Student: The target is ubiquitin from Halobacillus salinus, with this sequence: MYIQVTVDLKHYNQDEIDLRLSDHTTISRLIDLAFQVQEVANKPRDGGWVKIANKRIVCNGSDTLESGGVTSGDRIEIL

The starting antibody Fv, numbered sequentially along each chain, is: VH: EVQLQQSGTVLARPGTSVKMSCKASGYTFTSGNMHWVKQRPGQGLEWIGSILPSEGIANYKQKFKGKAKLTAVTSASTAYMEVNSLTNEDSAVYYCTRSSGGIIPAYWGQGTLVTVSA VL: DIQMTQTTSSLSASLGDRVTIGCRASQDINNYLNWYQQKPDGAVRLLIYYASNLQSGVPSRFSGSGSGTHFSLTISNLEQEDIGTYFCHQGWSTPRTFGSGTKLEIK

Predicted complex (target, then binder):
Amino acid sequence: MYIQVTVDLKHYNQDEIDLRLSDHTTISRLIDLAFQVQEVANKPRDGGWVKIANKRIVCNGSDTLESGGVTSGDRIEIL
Amino acid sequence: EVQLQQSGTVLARPGTSVKMSCKASGYTFTSGNMHWVKQRPGQGLEWIGSILPSEGIANYKQKFKGKAKLTAVTSASTAYMEVNSLTNEDSAVYYCTRSSGGIIPAYWGQGTLVTVSA
Amino acid sequence: DIQMTQTTSSLSASLGDRVTIGCRASQDINNYLNWYQQKPDGAVRLLIYYASNLQSGVPSRFSGSGSGTHFSLTISNLEQEDIGTYFCHQGWSTPRTFGSGTKLEIK
């Protein structure tokens, strides 16, 4: 199932972006896509950690969006 | 050599749409993002948005969300920008530009002049 | 957004002169500072990237300097073909932003 999320890149000095992704997408893949879209100079931190800001849940790179409980409209803060 | 060839001058009526193209050569089209930049007469350069061509994912400056639409056809090595609901404020030269090797942007197309008049 | 300031909007100089164009960022941009030249016909090209690196095919009379928030483009031995508008640009943080430009005219 495709969902739409906002990816917050404030810790990497970039504006947020909206992505529409399959909920089978891994957190690691989401980070990679966000970094490619925004052409981020820094490499992402190890482990692929994110915070689902509106749910106050933390997931790592091996989780899928679905297994992390991510649904459309969620804000994902890349740590 | 890297080249970005943009489509020709457009004379458009208010309320219509224009779709312009940027054909890339001399590099792997999917290896860097394509950016679009607006310049109104006698004014500076304003970033519109960019597209990640391998995934078709576009990102826009807030004021251009819903106004501009970026697409890419990787088999044709061509990026497109469509600007809708044209007004006099959309009269400008529009450049496509390409990122390369961490340089954002590195290469520029020649520009497409769009003139909107009744 | 990071604001890029070019306080000099136009500059007039003679052939053979050395001119310096300044640019200031509203915050540290980690030297992700580019300089672009826009010719009178509208053509734009990259001159300098990462504050001081000369782009391939650009004459060596162009040079960039500075770091942090203060940057300069220097053109030595000014030539007629150098007429145009010069823009600085930060490539560090989205939205990536241009300076307002400095128009260079030859007397």
């Amino acid at each position: 199932m495709y969902i739409q999320v906002t990816v917050d890149l404030k810790h990497y000095n970039q504006d947020e972006i909206d992505l529409r992704l399959s909920d089978h997408t891994t957190i690691s893949r989401l980070i990679d896509l966000a970094f490619q879209v925004q052409e981020v100079a820094n490499k992402p931190r190890d482990g692929g950690w994110v915070k689902i800001a509106n749910k106050r849940i933390v997931c790592n790179g091996s989780d899928t969006l679905e297994s992390g409980g991510v649904t459309s409209g969620d804000r994902i803060e890349i740590l | 050599e890297v080249q970005l060839q943009q489509s020709g001058t457009v004379l458009a009526r208010p309320g219509t749409s224009v779709k312009m193209s940027c054909k890339a050569s001399g590099y792997t089209f999917t290896s860097g993002n394509m950016h679009w930049v607006k310049q109104r007469p006698g004014q500076g350069l304003e970033w519109i948005g960019s597209i990640l061509p391998s995934e078709g994912i576009a990102n826009y400056k807030q004021k251009f969300k819903g106004k501009a639409k970026l697409t890419a056809v990787t088999s044709a090595s061509t990026a497109y920008m469509e600007v809708n609901s044209l007004t006099n404020e959309d009269s400008a030269v529009y450049y496509c530009t390409r990122s390369s090797g961490g340089i954002i942007p590195a290469y520029w197309g020649q520009g497409t002049l769009v003139t909107v008049s009744a | 957004d990071i604001q890029m300031t070019q306080t000099t909007s136009s500059l007039s100089a003679s052939l053979g002169d050395r001119v310096t164009i300044g640019c200031r960022a509203s915050q540290d941009i980690n030297n992700y500072l580019n300089w672009y030249q826009q010719k009178p016909d509208g053509a734009v090209r990259l001159l300098i990237y990462y504050a001081s690196n000369l782009q391939s095919g650009v004459p060596s009379r162009f040079s960039g300097s500075g770091s942090g928030t203060h940057f300069s483009l220097t053109i030595s031995n000014l030539e007629q073909e150098d007429i145009g508008t010069y823009f600085c640009h930060q490539g560090w943080s989205t939205p990536r932003t241009f300076g307002s430009g400095t128009k260079l005219e030859i007397k």

Where is the site?

Tutor: It spans the target's Asn13 to Glu16 loop, strand residues Ile17 and Leu19, a helical face from Arg29 to Gln38, and the Glu39 to Ala41 loop. All structures and binding effects here are computed predictions, not experimental measurements.

Student: What does heavy-chain histidine 35 to valine do?

Tutor: It is predicted to be damaging. His35 hydrogen-bonds to target Glu39, whereas valine only grazes it, and heavy-chain Ile104 also loses contact there. The carboxylate probably misses its polar partner.

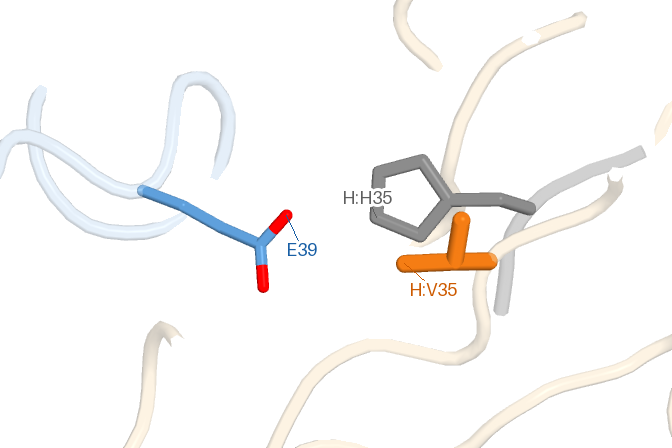
Heavy-chain histidine 35 to valine beside Glu39, with old side chains gray, new ones orange and target residues blue. Dashes in these pictures mark polar contacts in a single prediction; the text counts only contacts that most of the models share.

Student: And heavy-chain asparagine 59 to tyrosine?

Tutor: This design is a better predicted binder and becomes the parent. Asn59 hydrogen-bonds to target Gln38. The longer tyrosine rests against Gln38 and Asp15 and hydrogen-bonds to Asp15, while light-chain Thr94 gains bonds to Gln38 and the Asp15 backbone. A ring with a polar tip seems to suit this spot.

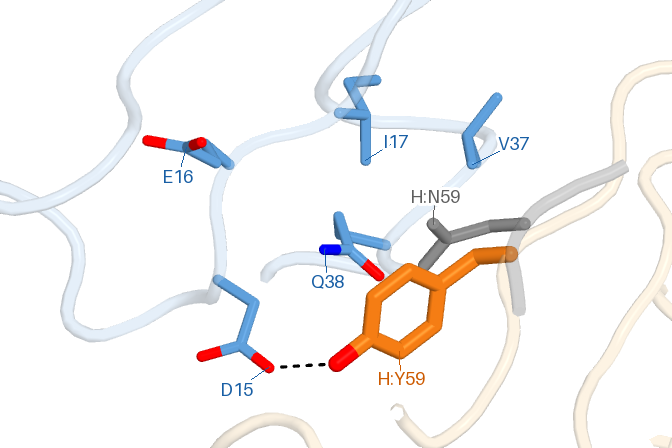
Heavy-chain asparagine 59 to tyrosine, with target Asp15, Val37 and Gln38.

Student: How about heavy-chain serine 50 to alanine and isoleucine 104 to valine, with light-chain proline 95 to valine and arginine 96 to histidine?

Tutor: The combination is predicted to be severely damaging, and no reliable pose emerges. In the parent, light-chain Arg96 hydrogen-bonds to the backbone of target Gln38 and Glu39. Histidine may be too short for that, but no swap can be blamed individually.

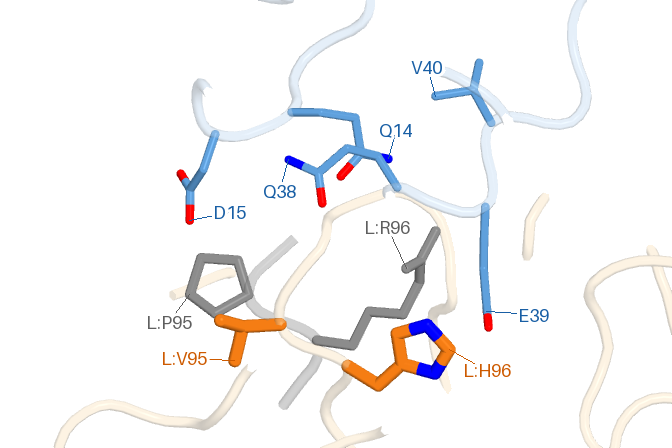
Light-chain arginine 96 to histidine and proline 95 to valine, near target Asp15, Gln38 and Glu39.

Student: What about light-chain threonine 94 to leucine?

Tutor: That gives a much poorer predicted binder, with no dependable placement. Thr94, in CDR-L3, hydrogen-bonds to target Gln14, Gln38 and the Asp15 backbone. Leucine is bulkier and lacks a hydroxyl, so it probably fits this polar niche badly.

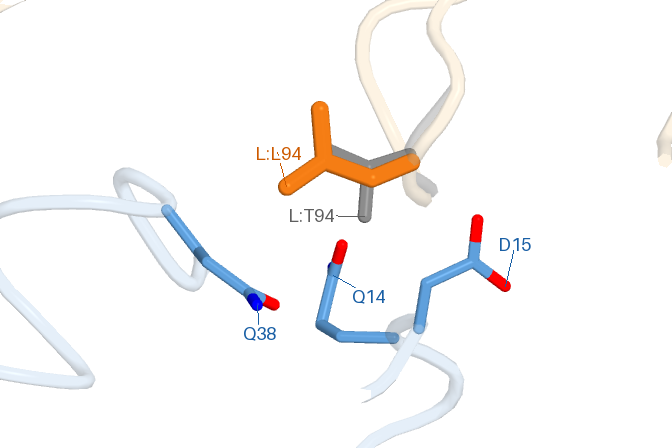
Light-chain threonine 94 to leucine, with target Gln14, Asp15 and Gln38.

Student: Take heavy-chain asparagine 33 to serine and tyrosine 59 to asparagine, plus light-chain serine 93 to asparagine and threonine 94 to histidine.

Tutor: They are predicted to be highly damaging together, leaving the pose uncertain. Every replaced residue makes hydrogen bonds in the parent, including heavy-chain Asn33 to the backbone of target Gln36 and Val37, so the cause cannot be isolated.

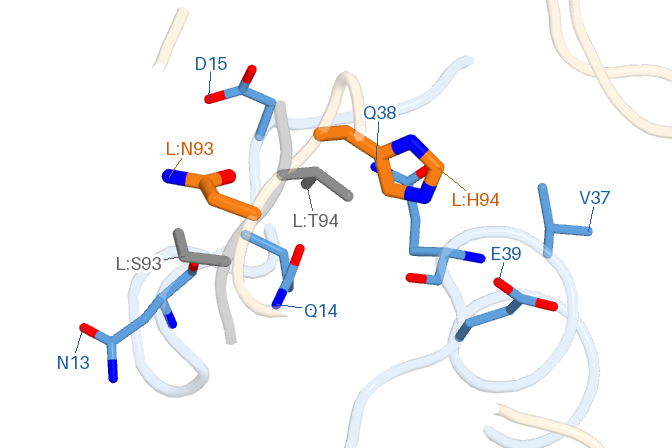
Light-chain threonine 94 to histidine and serine 93 to asparagine, near target Asn13, Gln14 and Gln38.

Student: And heavy-chain leucine 52 to phenylalanine and tyrosine 59 to leucine, with light-chain serine 93 to leucine and threonine 94 to histidine?

Tutor: This is a far poorer predicted binder. Heavy-chain Phe52 adds contact with target Leu33, but heavy-chain Leu59 cannot bond to Asp15. Light-chain Leu93 loses the bond to target Asn13, and light-chain His94 keeps only its backbone bond to Gln14. Extra packing apparently cannot offset the polar losses.

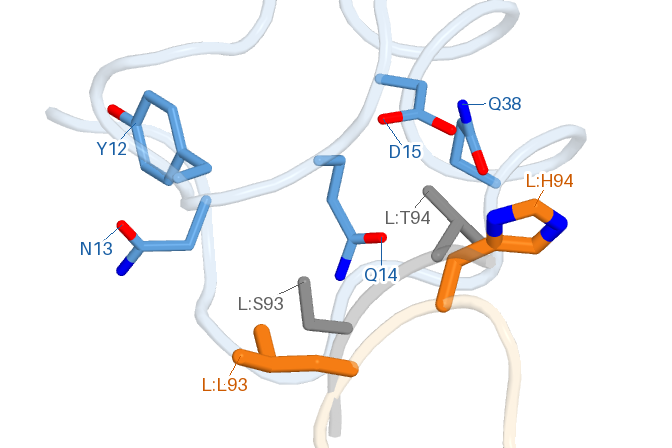
Light-chain threonine 94 to histidine and serine 93 to leucine, near target Asn13, Gln14 and Asp15.

Student: What happens with light-chain proline 95 to glycine?

Tutor: The swap is predicted to be damaging. Pro95 only brushes target Asp15, yet with glycine, light-chain Thr94 loses its bond to Gln38 and light-chain Arg96 its bond to the Glu39 backbone. Proline's rigidity probably positions these neighbors.

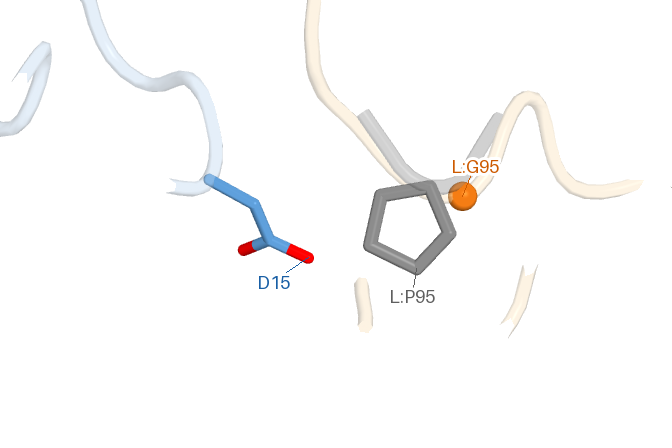
Light-chain proline 95 to glycine beside target Asp15.

Student: Consider heavy-chain asparagine 33 to aspartate, leucine 52 to isoleucine and tyrosine 59 to serine, with light-chain threonine 94 to arginine.

Tutor: The result is a much poorer predicted binder without a trustworthy pose. Heavy-chain Asp33 could repel target Glu39, and light-chain Arg94 could crowd the threonine's niche, but neither idea is tested separately.

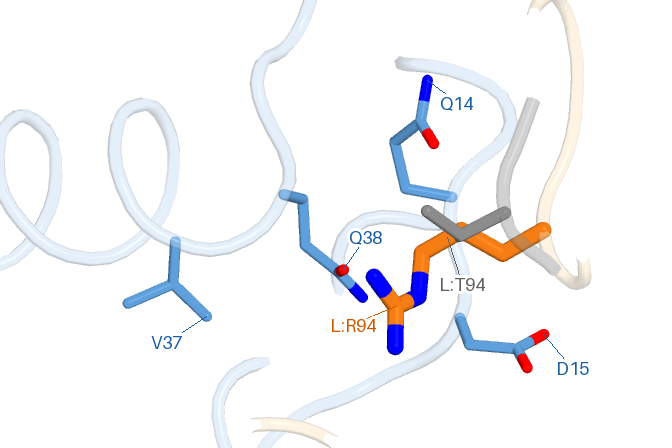
Light-chain threonine 94 to arginine, laid onto the parent's pose near target Gln14, Asp15 and Gln38.

Student: And heavy-chain glycine 102 to leucine?

Tutor: It is predicted to be advantageous, making this design the parent. Gly102, in CDR-H3, has no lasting target contact, and leucine just reaches target Ala41. So faint a touch hardly explains the gain, though leucine may also stiffen the loop.

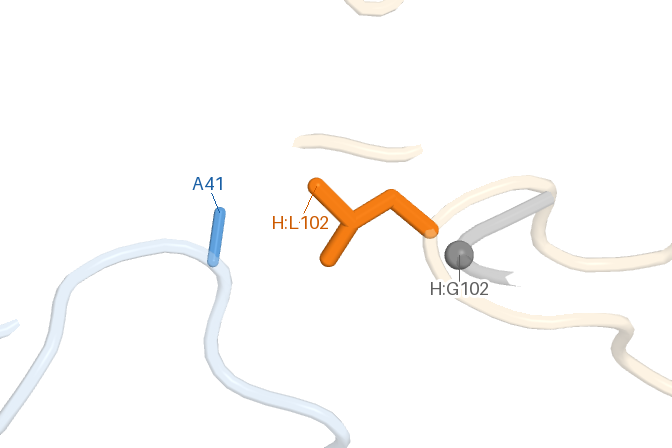
Heavy-chain glycine 102 to leucine beside target Ala41.

Student: Next door, what about heavy-chain isoleucine 103 to glycine?

Tutor: That makes a poorer predicted binder. Ile103 has no stable target contact, and glycine merely skims target Glu39. Light-chain Arg96 gains a bond to target Gln14, but heavy-chain Ile104 stops leaning on Glu39, perhaps because the loop shifts.

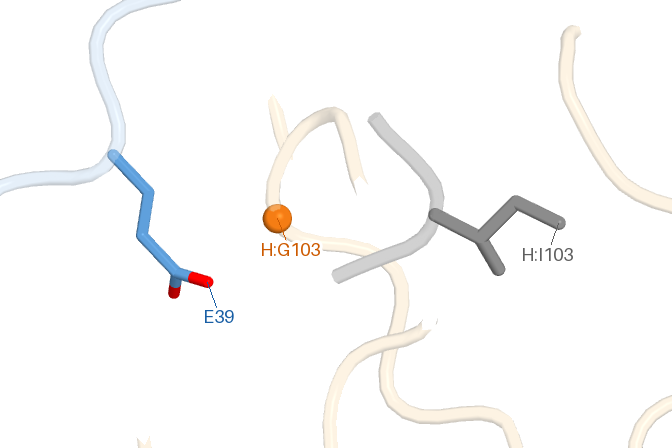
Heavy-chain isoleucine 103 to glycine beside target Glu39, with the old binder laid onto the new pose.

Student: How does light-chain tyrosine 32 to leucine fare?

Tutor: It is predicted to be damaging. The CDR-L1 tyrosine lies against target Ala41, which leucine scarcely reaches, and heavy-chain Ile103 replaces Ile104 against target Glu39. A broad ring probably covers the small alanine better.

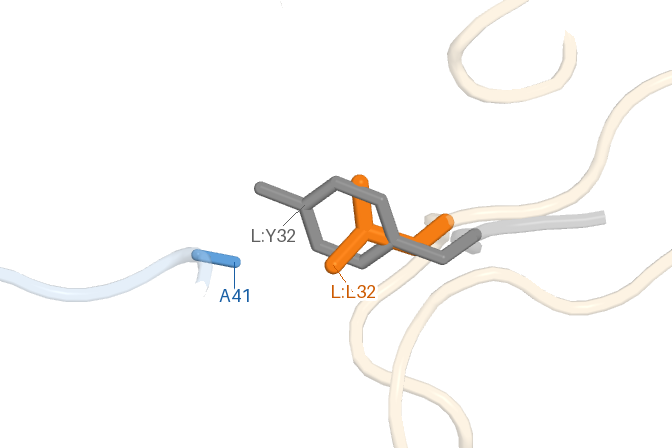
Light-chain tyrosine 32 to leucine beside target Ala41.

Student: And light-chain threonine 94 to lysine?

Tutor: The design is a far poorer predicted binder. Lysine forms a salt bridge with target Glu39 and bonds to the Val37 backbone, but of threonine's hydrogen bonds it keeps only its backbone bond to Gln14. Light-chain Ser93 and Arg96 also lose bonds to the target backbone. The charge pairing seems not to repay that disruption.

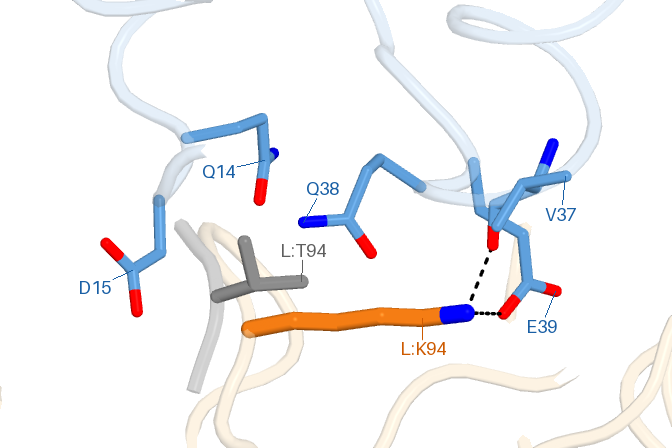
Light-chain threonine 94 to lysine, with target Gln14, Val37, Gln38 and Glu39.

Student: What of heavy-chain tyrosine 59 to arginine?

Tutor: This is predicted to be very damaging. Arginine bonds to target Gln38 and touches Ile17 and Val37, but leaves Asp15 despite their opposite charges. Heavy-chain Asn33 and Leu52 lose their hold on Val37, suggesting that arginine unsettles the fit against the helix.

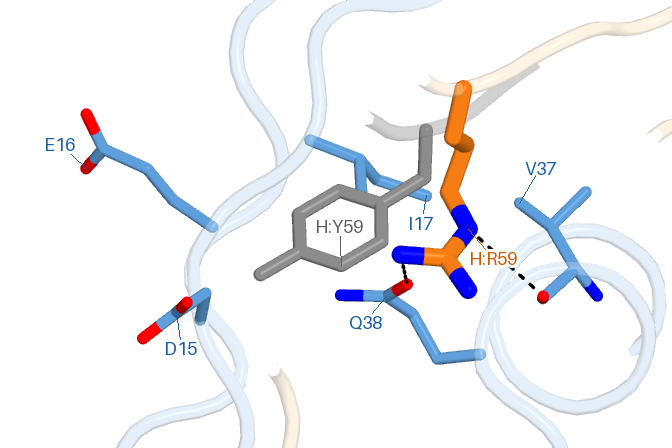
Heavy-chain tyrosine 59 to arginine, with target Asp15, Ile17, Val37 and Gln38.

Student: And heavy-chain serine 50 to isoleucine?

Tutor: A poorer predicted binder results. Ser50 lightly touches target Val37, whereas isoleucine presses on Glu39. Nonpolar bulk beside that carboxylate may be unwelcome.

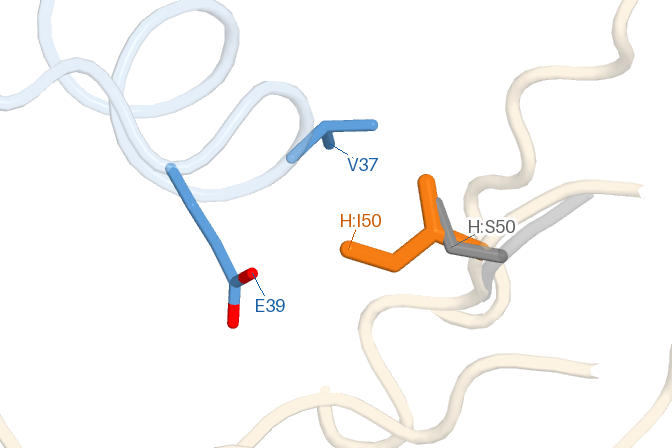
Heavy-chain serine 50 to isoleucine, with target Val37 and Glu39.

Student: What does light-chain serine 93 to aspartate do?

Tutor: It is predicted to be strongly damaging. Serine hydrogen-bonds to the backbone of target Asn13, while aspartate only sits against that residue, and light-chain Trp92 loses contact with it. Negative charge may also suit this acidic target loop poorly.

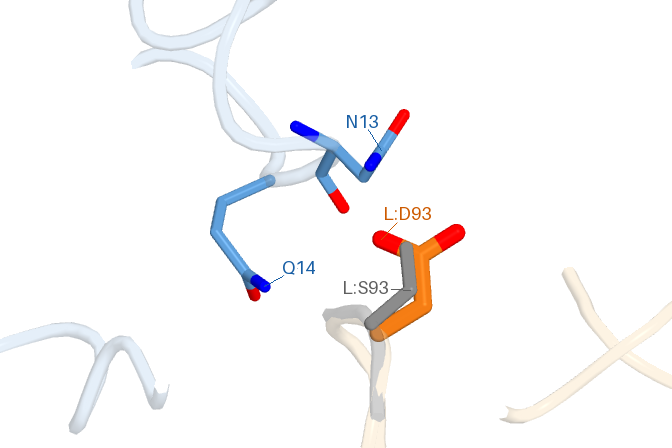
Light-chain serine 93 to aspartate, with target Asn13 and Gln14.

Student: How about heavy-chain methionine 34 to valine, isoleucine 103 to glycine and proline 105 to leucine, with light-chain tryptophan 92 to tyrosine?

Tutor: Together they give a better predicted binder, the new parent. Light-chain Tyr92 gives up tryptophan's contact with target Ala41 but hydrogen-bonds to Asn13. Heavy-chain Asn33 and the backbones of heavy-chain Leu102 and Gly103 now bond to target Glu39, while heavy-chain Ile104 and light-chain Arg96 let go of it. Heavy-chain Val34 and Leu105 make no persistent target contact. No swap earns sole credit, and since Gly103 alone is predicted to be damaging, its surroundings seem to matter.

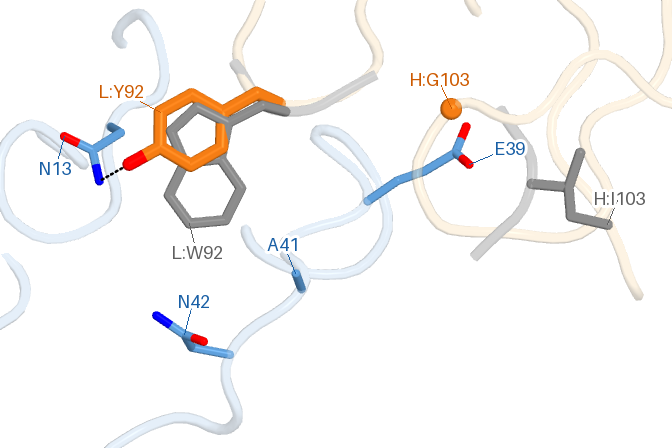
Light-chain tryptophan 92 to tyrosine and heavy-chain isoleucine 103 to glycine, with target Asn13, Glu39 and Ala41.

Student: Which design is best overall?

Tutor: That one, which also carries heavy-chain Tyr59 and Leu102. It is a far better predicted binder than the start, with a confidently modelled interface: VH: EVQLQQSGTVLARPGTSVKMSCKASGYTFTSGNVHWVKQRPGQGLEWIGSILPSEGIAYYKQKFKGKAKLTAVTSASTAYMEVNSLTNEDSAVYYCTRSSGLGILAYWGQGTLVTVSA VL: DIQMTQTTSSLSASLGDRVTIGCRASQDINNYLNWYQQKPDGAVRLLIYYASNLQSGVPSRFSGSGSGTHFSLTISNLEQEDIGTYFCHQGYSTPRTFGSGTKLEIK

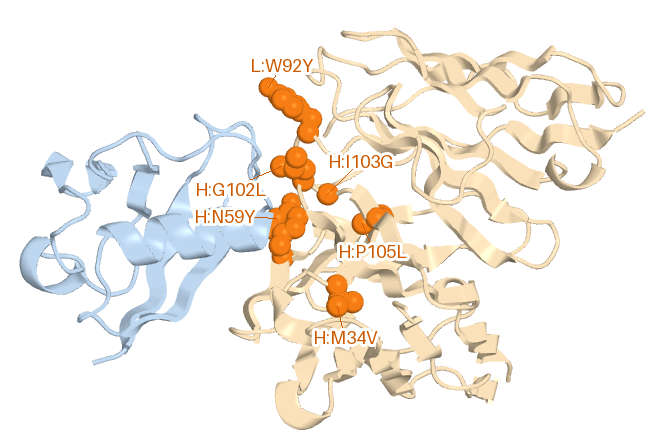
The final complex, with the target pale blue, the binder pale orange and side chains that differ from the start as orange spheres.

Student: So what does this target want?

Tutor: The predictions favor hydrogen-bond donors around target Glu39: heavy-chain Asn33, His35, Ser99 and the CDR-H3 backbone. Near target Asn13 to Asp15 and Gln38, they favor small hydroxyl side chains at light-chain 93 and 94, rigid proline at light-chain 95, and tyrosine at heavy-chain 59. Light-chain Tyr92 and Arg96 bond to this region too, though neither position is tested alone.

Light-chain Tyr32 and heavy-chain Leu102 cover target Ala41. Heavy-chain Leu52 and Ile57 provide nonpolar contact with target Val37, and heavy-chain Glu55 pairs with target Arg29.

The predictions argue against bulk at light-chain 94, acid at light-chain 93, arginine at heavy-chain 59, and nonpolar replacements beside target Glu39, such as heavy-chain Val35 or Ile50.